The target is an Lrp/AsnC family transcriptional regulator.

Target sequence: MYCLIYIIEMNSSLDAIDIRILDIFQREGRISSQALAERVGLSTSPCWRRVRKLEKAGVLGRDVTLLNAAALGLDVIAIANVSLEDHHPDSVADFDRMVKARDEIQECFATSGEYDYMLKVICADIAAYDRLLSGHIMRCKAVHQVNTSFVLRSTKQTTALPLPG

Starting minibinder sequence: SEKEEEFEKMLSAKDLTEKQRRMLRRLFKLLLLVAQIAERRGENLREAMERHMDAIINLVLREINAFGEEEEEFLRKNFEEFVEIFQ

The predicted pose of the binder on its target:
Amino acid sequence: MYCLIYIIEMNSSLDAIDIRILDIFQREGRISSQALAERVGLSTSPCWRRVRKLEKAGVLGRDVTLLNAAALGLDVIAIANVSLEDHHPDSVADFDRMVKARDEIQECFATSGEYDYMLKVICADIAAYDRLLSGHIMRCKAVHQVNTSFVLRSTKQTTALPLPG
Amino acid sequence: SEKEEEFEKMLSAKDLTEKQRRMLRRLFKLLLLVAQIAERRGENLREAMERHMDAIINLVLREINAFGEEEEEFLRKNFEEFVEIFQ
Repeated sequence: MYCLIYIIEMNSSLDAIDIRILDIFQREGRISSQALAERVGLSTSPCWRRVRKLEKAGVLGRDVTLLNAAALGLDVIAIANVSLEDHHPDSVADFDRMVKARDEIQECFATSGEYDYMLKVICADIAAYDRLLSGHIMRCKAVHQVNTSFVLRSTKQTTALPLPG
Repeated sequence: SEKEEEFEKMLSAKDLTEKQRRMLRRLFKLLLLVAQIAERRGENLREAMERHMDAIINLVLREINAFGEEEEEFLRKNFEEFVEIFQ
């Protein structure tokens, strides 16, 4: 109930054309202004004004190229659940610094469940993961336990957000 | 799968505690992962598994949060047996 109400209120300033622009952008990031305008049934000037409005509102994020990890030999994805023994701010800061220093750690979430953090890690192989785990993650004094689940098969991965519609 | 069926048969023939069963199931899952990667890369399965033996064992031991010599030896003994499933 509350999530639906907030979504409706947040989108009250977005019309159907704005939603179509967002959906195109999240799937075809480098579409030209002319092609975008044609897709949504506008001339280029009013289309560009809508895009600028969305940018100013902060709805459009950074524009980056996604890479194929498997093509680069990054064949292991691990989900690491981390519990800390010590939640002192200095210990949390030390863990945060380690996470930010390691490119293998793609995502780090502070979670409300049984564990304190969930990490998404990408590596070339299991040995590389073990080196990251033993040489960096477990070297943080606050870290008590790490439970690792390796991804055997990715059944769905998408960057597309659900849009109203 | 045929490999999972052979694993379960081997597991049922052993007198194991529940902790030991969990350890061996995790070991087998990591061997499956190593096999998938080695096959994709065109590598020899046995060589890839043996190259990763220490890492696999360490990861299983961390999951159980137990680094006893008995648990490590148990895993090493069974590792070689389970590699044969993939020959």

All structures and binding effects here are model predictions, so experiments might show something different.

## Positions 52 and 63

How would you characterise the effect of the binder mutations His52Tyr and Glu63Asn? Predicted binding improves, and this variant becomes the parent for further mutations.

Both sit in helix 3. His52 lay against the target's Ile126 and Ala127, whereas Tyr52 rests on Asp125 and Ala127 and hydrogen-bonds to Asp125. Glu63 hydrogen-bonded to the target's Asn147; the shorter, neutral Asn63 nestles against Asn147 and Thr148 and bonds to the Thr148 backbone. Either change could account for the gain.

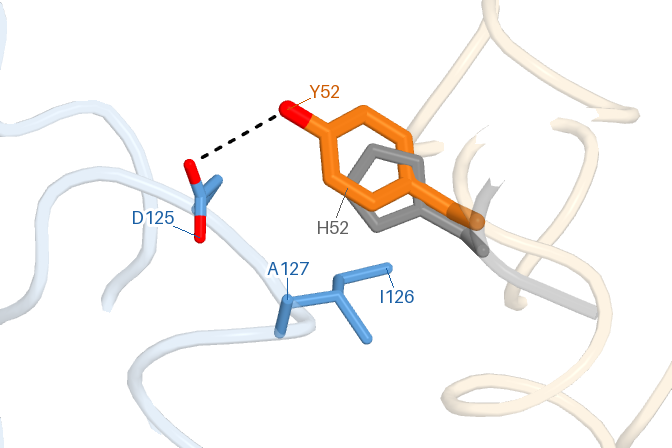
His52Tyr, with the old side chain in gray, the new one in orange, and the target's Asp125, Ile126 and Ala127 in blue. The close-ups each come from a single predicted structure, whose polar contacts are dashed; the discussion ignores those that don't recur across predictions.

## Position 59

Is the Leu59Phe variant worth pursuing? No, it is predicted to bind worse, so Leu59 stays.

This helix 3 leucine fits against the target's Tyr129, Asp130 and Phe150. With phenylalanine, the binder cannot be placed reliably. A rigid ring may be too bulky here.

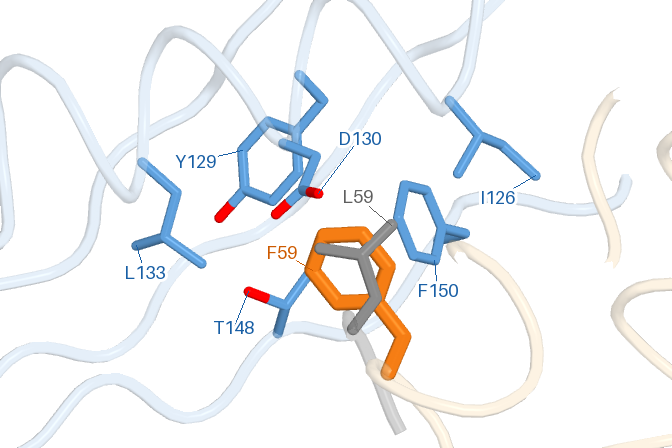
Leu59Phe near the target's Tyr129, Asp130 and Phe150.

## Positions 37, 41, 55 and 63

If we introduce Ile37His, Arg41Asn, Ala55Arg and Asn63Ala, should we expect improvement? No, expect a steep decline.

In the parent's helix 2, Ile37 touches the target's Asp75, while Arg41 forms a salt bridge with it and bonds to the backbone of Gly73 and Ala124. In helix 3, Ala55 sits against the target's Ile126, Ala127 and Asp130. The variant has no trustworthy pose. Losing Arg41's charge, crowding position 55 and removing Asn63's hydrogen-bonding group are all plausible causes.

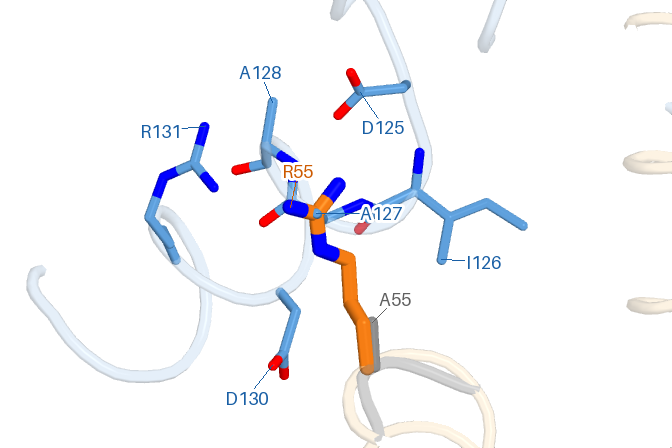
Ala55Arg, overlaid on the parent's pose, near the target's Ile126, Ala127 and Asp130.

## Position 59 again

What is the binding outcome of Leu59Ile? Predicted binding is essentially unchanged, and the parent keeps leucine.

Ile59 holds on to the target's Tyr129 and Phe150 but loses Asp130. Nearby, the binder's Arg62 reaches the target's Met138, while Ala55 slips off Ala127. The site seems to accept either aliphatic shape.

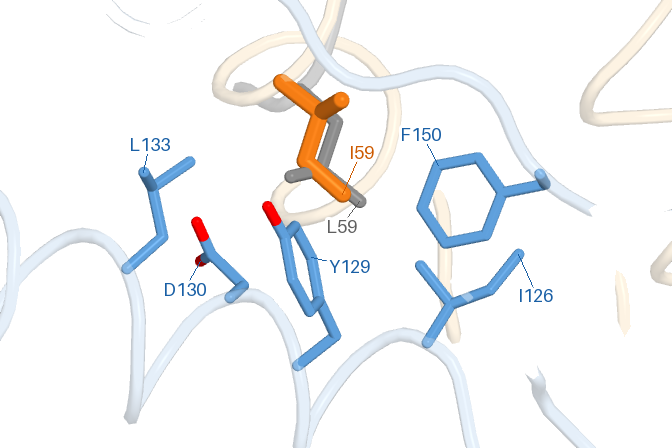
Leu59Ile near the target's Tyr129, Asp130 and Phe150.

## Positions 58, 59, 62 and 65

Is a variant with Asn58His, Leu59Ile, Arg62Thr and Asn65Gln worth pursuing? Yes, it is predicted to bind better and becomes the parent.

His58 keeps asparagine's hydrogen bond to the target's Asp130 and also leans against that residue. Ile59 has the same partners as leucine. Thr62 gives up arginine's contact with the target's Ser134, retains Leu133 and adds Met138, nonpolar neighbors that suit its methyl group. In the following loop, Asn65 had no lasting contact, but the longer Gln65 reaches the target's Gln145 and bonds to the His144 backbone. Since Leu59Ile alone was neutral, the gain probably involves the other mutations.

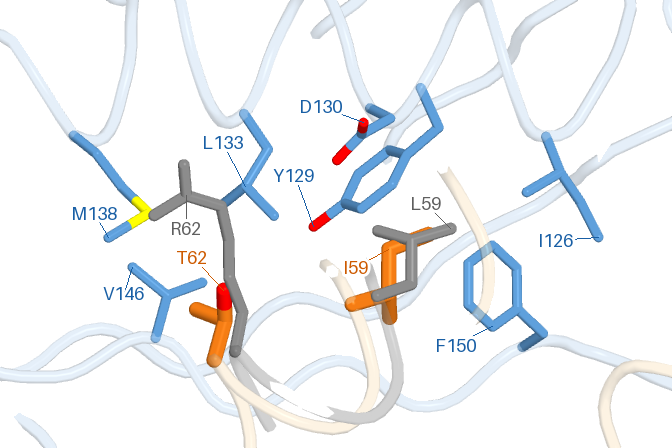
Leu59Ile and Arg62Thr near the target's Tyr129, Asp130, Leu133, Met138 and Phe150.

## Position 30

Should we expect Leu30Ala to improve the binder? Yes, improvement is expected, and Ala30 is carried forward.

Leu30, in helix 2, pressed against the target's Phe150, whereas alanine only grazes Ile126. Other binder residues adjust: Arg26 bonds to the target's Thr148 backbone, Ile59 reaches Thr148, and Leu33 trades Leu152 for Val76. The smaller side chain may let the helices settle more favorably.

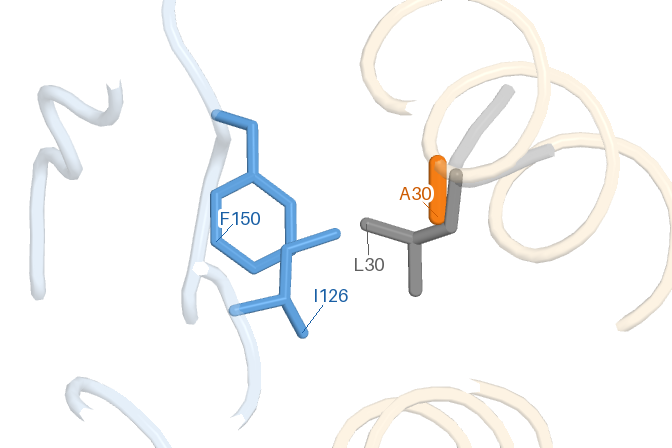
Leu30Ala near the target's Ile126 and Phe150.

## Positions 29 and 55

How would you describe the effect of Lys29Ile with Ala55Leu? Predicted binding is severely impaired, so the parent stands.

Lys29, in helix 2, only brushed the target's Leu152, while Ala55 sat snugly against Ile126 and Asp130. No reliable pose emerges for the variant. Both leucine and arginine at 55 accompany large losses, suggesting little room there, though neither is tested alone.

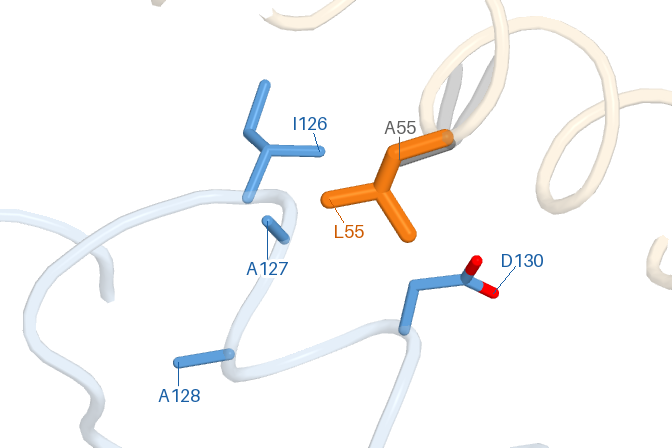
Ala55Leu, overlaid on the parent's pose, near the target's Ile126 and Asp130.

## Positions 33 and 40

Does Leu33His with Arg40Lys deserve pursuing? No, it is predicted to bind far worse.

Both lie in helix 2. Lys40 preserves arginine's salt bridge to the target's Asp75. Leu33 nestled among the target's Val76, Ile126 and Phe150, and histidine exchanges Val76 for Leu152. A polar ring in this oily patch is the likelier culprit, although the lysine may contribute.

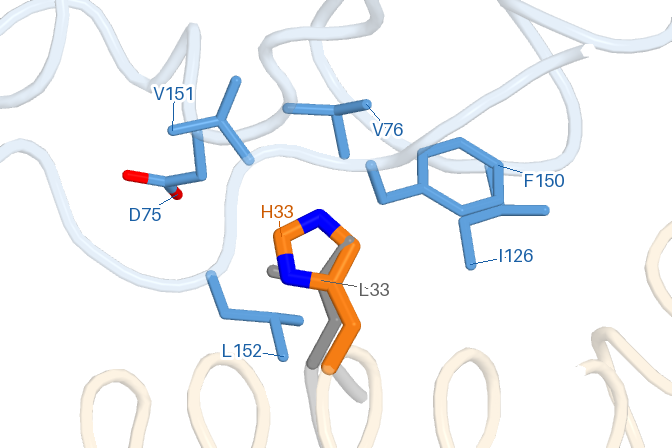
Leu33His among the target's Val76, Ile126, Phe150 and Leu152.

## Positions 26, 36, 58 and 65

If we introduce Arg26Leu, Gln36Leu, His58Tyr and Gln65Ser, should binding improve? No, expect a large decline.

In helix 2, Leu26 loses arginine's hydrogen bonds to the target's Asn147 and Thr148, while Leu36 firms up a faint contact with Leu152. Ser65 stays beside the target's Gln145 and adds a hydrogen bond. Tyr58 abandons the target's Asp130 for Leu133 and Ser134. Losing that bond to Asp130 may matter, but the effects cannot be separated.

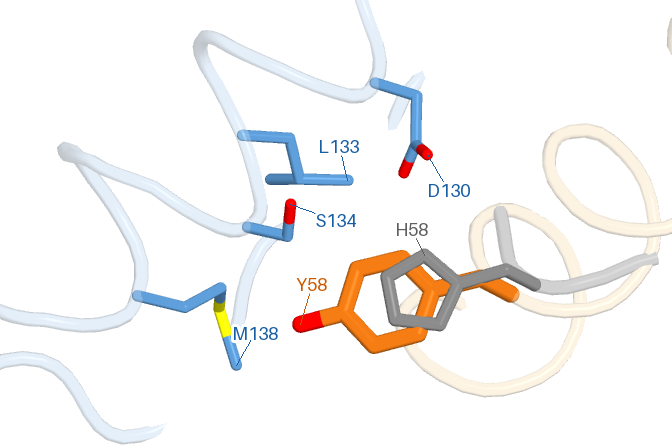
His58Tyr near the target's Asp130, Leu133 and Ser134.

## Positions 41, 65, 70 and 84

What outcome follows from Arg41Lys, Gln65Asn, Glu70Lys and Glu84Lys? Predicted binding is about the same, and the parent is retained.

Lys41 drops arginine's bonds to the target backbone but keeps the Asp75 salt bridge, hinting that charge matters most here. Asn65 still touches the target's Gln145. Positions 70 and 84, in helix 4, stay clear of the target with either charge.

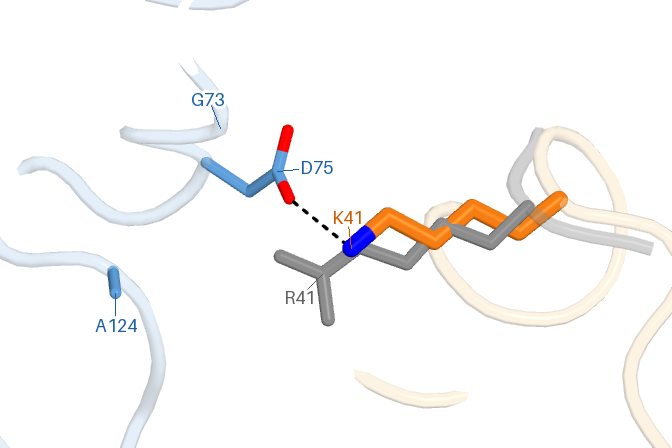
Arg41Lys near the target's Gly73, Asp75 and Ala124.

## Positions 8, 37, 59 and 65

Is the combination of Glu8Lys, Ile37Thr, Ile59Leu and Gln65Asn worth pursuing? No, it is predicted to bind worse.

Position 8, in helix 1, remains out of contact. Thr37 still meets the target's Asp75, and Asn65 its Gln145. However, Leu59 lacks isoleucine's contact with the target's Thr148, and the binder's Thr62 leaves Met138. Looser packing along helix 3 is one possible explanation.

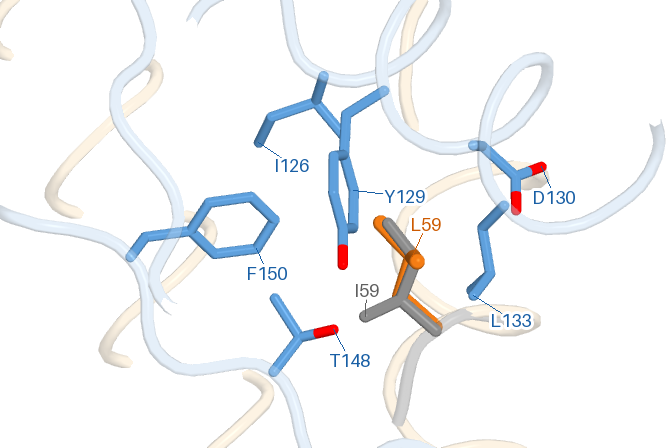
Ile59Leu near the target's Tyr129, Asp130, Thr148 and Phe150.

## Positions 30 and 59

Should we expect a gain from Ala30Val with Ile59Leu? No, expect a decline.

Val30 presses on the target's Phe150, as leucine once did, and Leu59 again misses Thr148. The binder's Ile56 loses the target's Ile126, and Arg26 loses its hydrogen bonds. This fits a preference for a small residue at 30, though the change at 59 may share responsibility.

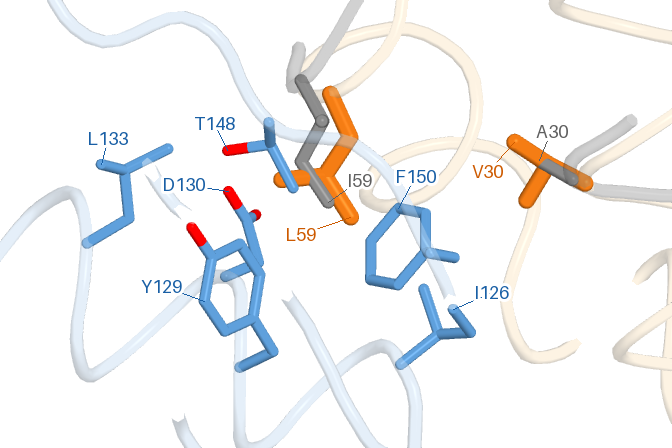
Ala30Val and Ile59Leu near the target's Ile126, Thr148 and Phe150.

## Position 53

How would you characterise the effect of Met53Glu? Predicted binding hardly changes, so methionine stays.

Although position 53 belongs to helix 3, neither side chain makes lasting contact with the target, which probably explains why the added charge is tolerated.

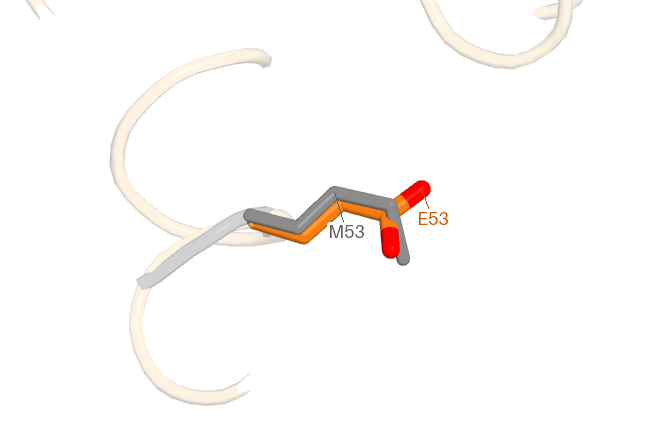
Met53Glu, with no target residue close enough to be drawn.

## Position 26

Is the Arg26Asp variant worth pursuing? Yes, it is predicted to bind better and becomes the parent.

Arg26 hydrogen-bonded to the target's Asn147 and the Thr148 backbone, while Asp26 makes no persistent contact. The contacts do not explain the gain. It does suggest that losing those bonds was not what hurt the earlier variant containing Leu26.

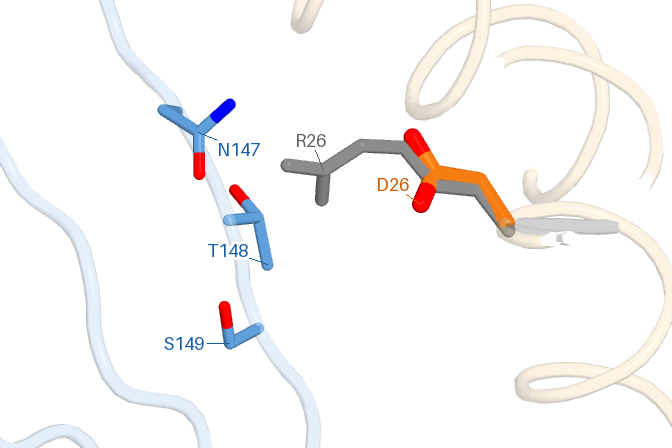
Arg26Asp near the target's Asn147, Thr148 and Ser149.

## Positions 33 and 41

If we introduce Leu33Phe and Arg41His, should the binder improve? No, expect a decline.

Phe33 keeps leucine's target partners and adds Leu152, but the binder's Ala30 loses the contact with Phe150 that it has in this parent. His41 offers the target's Asp75 a hydrogen bond in place of a salt bridge, and no longer bonds to the Ala124 backbone. Extra bulk at 33 or the loss of charge at 41 could be responsible.

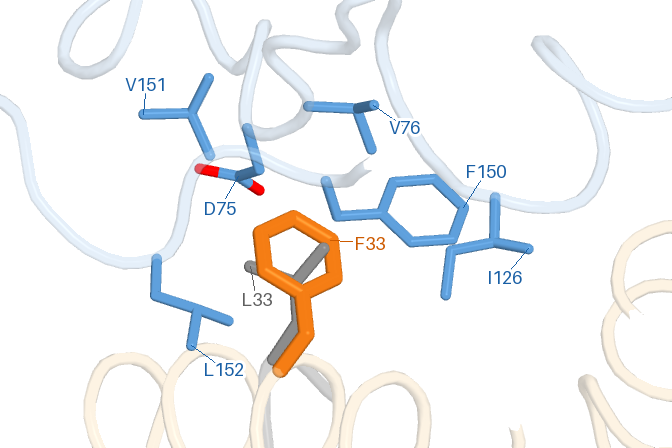
Leu33Phe among the target's Val76, Ile126, Phe150 and Leu152.

## Positions 58, 62, 63 and 65

What is the binding outcome of His58Glu, Thr62Val, Asn63His and Gln65Asn? Predicted binding is greatly impaired, and the parent stands.

Glu58 bonds to the target's Ser134 but puts a negative charge beside Asp130, where histidine made a hydrogen bond. Val62 keeps threonine's contacts. His63 bonds to the target's Asn147 but loses Thr148, and Asn65 only skims His144. Charge repulsion and a weaker hold on the target's strand are both plausible causes.

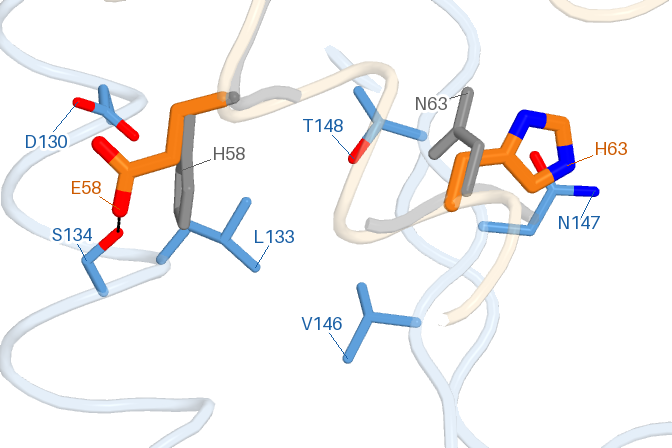
His58Glu and Asn63His near the target's Asp130, Ser134, Asn147 and Thr148.

## What the predictions favor

The best design carries Arg26Asp, Leu30Ala, His52Tyr, Asn58His, Leu59Ile, Arg62Thr, Glu63Asn and Asn65Gln. It has a confidently modelled interface and is predicted to bind far better than the starting design.

Final sequence: SEKEEEFEKMLSAKDLTEKQRRMLRDLFKALLLVAQIAERRGENLREAMERYMDAIIHIVLTNIQAFGEEEEEFLRKNFEEFVEIFQ

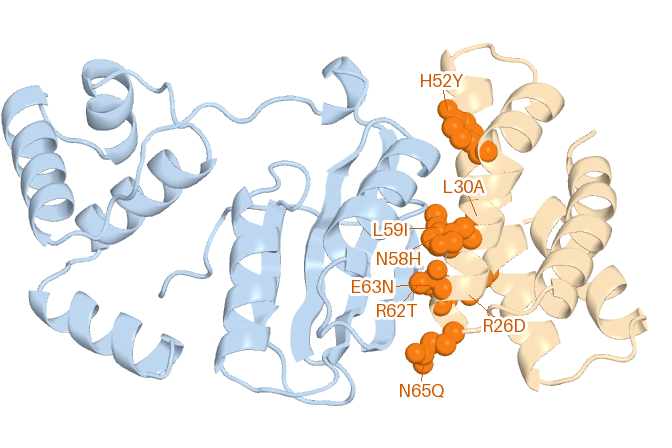
The final complex, with the target in pale blue, the binder in pale orange, and side chains that differ from the start as orange spheres.

The predictions favor modestly sized nonpolar side chains around the target's Ile126 and Phe150: leucine at binder position 33, isoleucine at 59 and alanine at 30 and 55. Nearby, Ile37 and Thr62 extend the packing to the target's Asp75 and to its Leu133 and Met138, respectively.

The target's acidic residues are best met with positive charges or hydrogen-bond donors: the binder's Arg40 and Arg41 for Asp75, Tyr52 for Asp125 and His58 for Asp130. Neutral amides at 63 and 65 suit the target's backbone from His144 to Thr148. Aspartate is preferred to arginine at 26, despite making no lasting contact.

The predictions disfavor phenylalanine at 59. Less certainly, because these changes come in combinations, they argue against larger residues at 55, rings at 33, losing the positive charge at 41 and placing an acid at 58.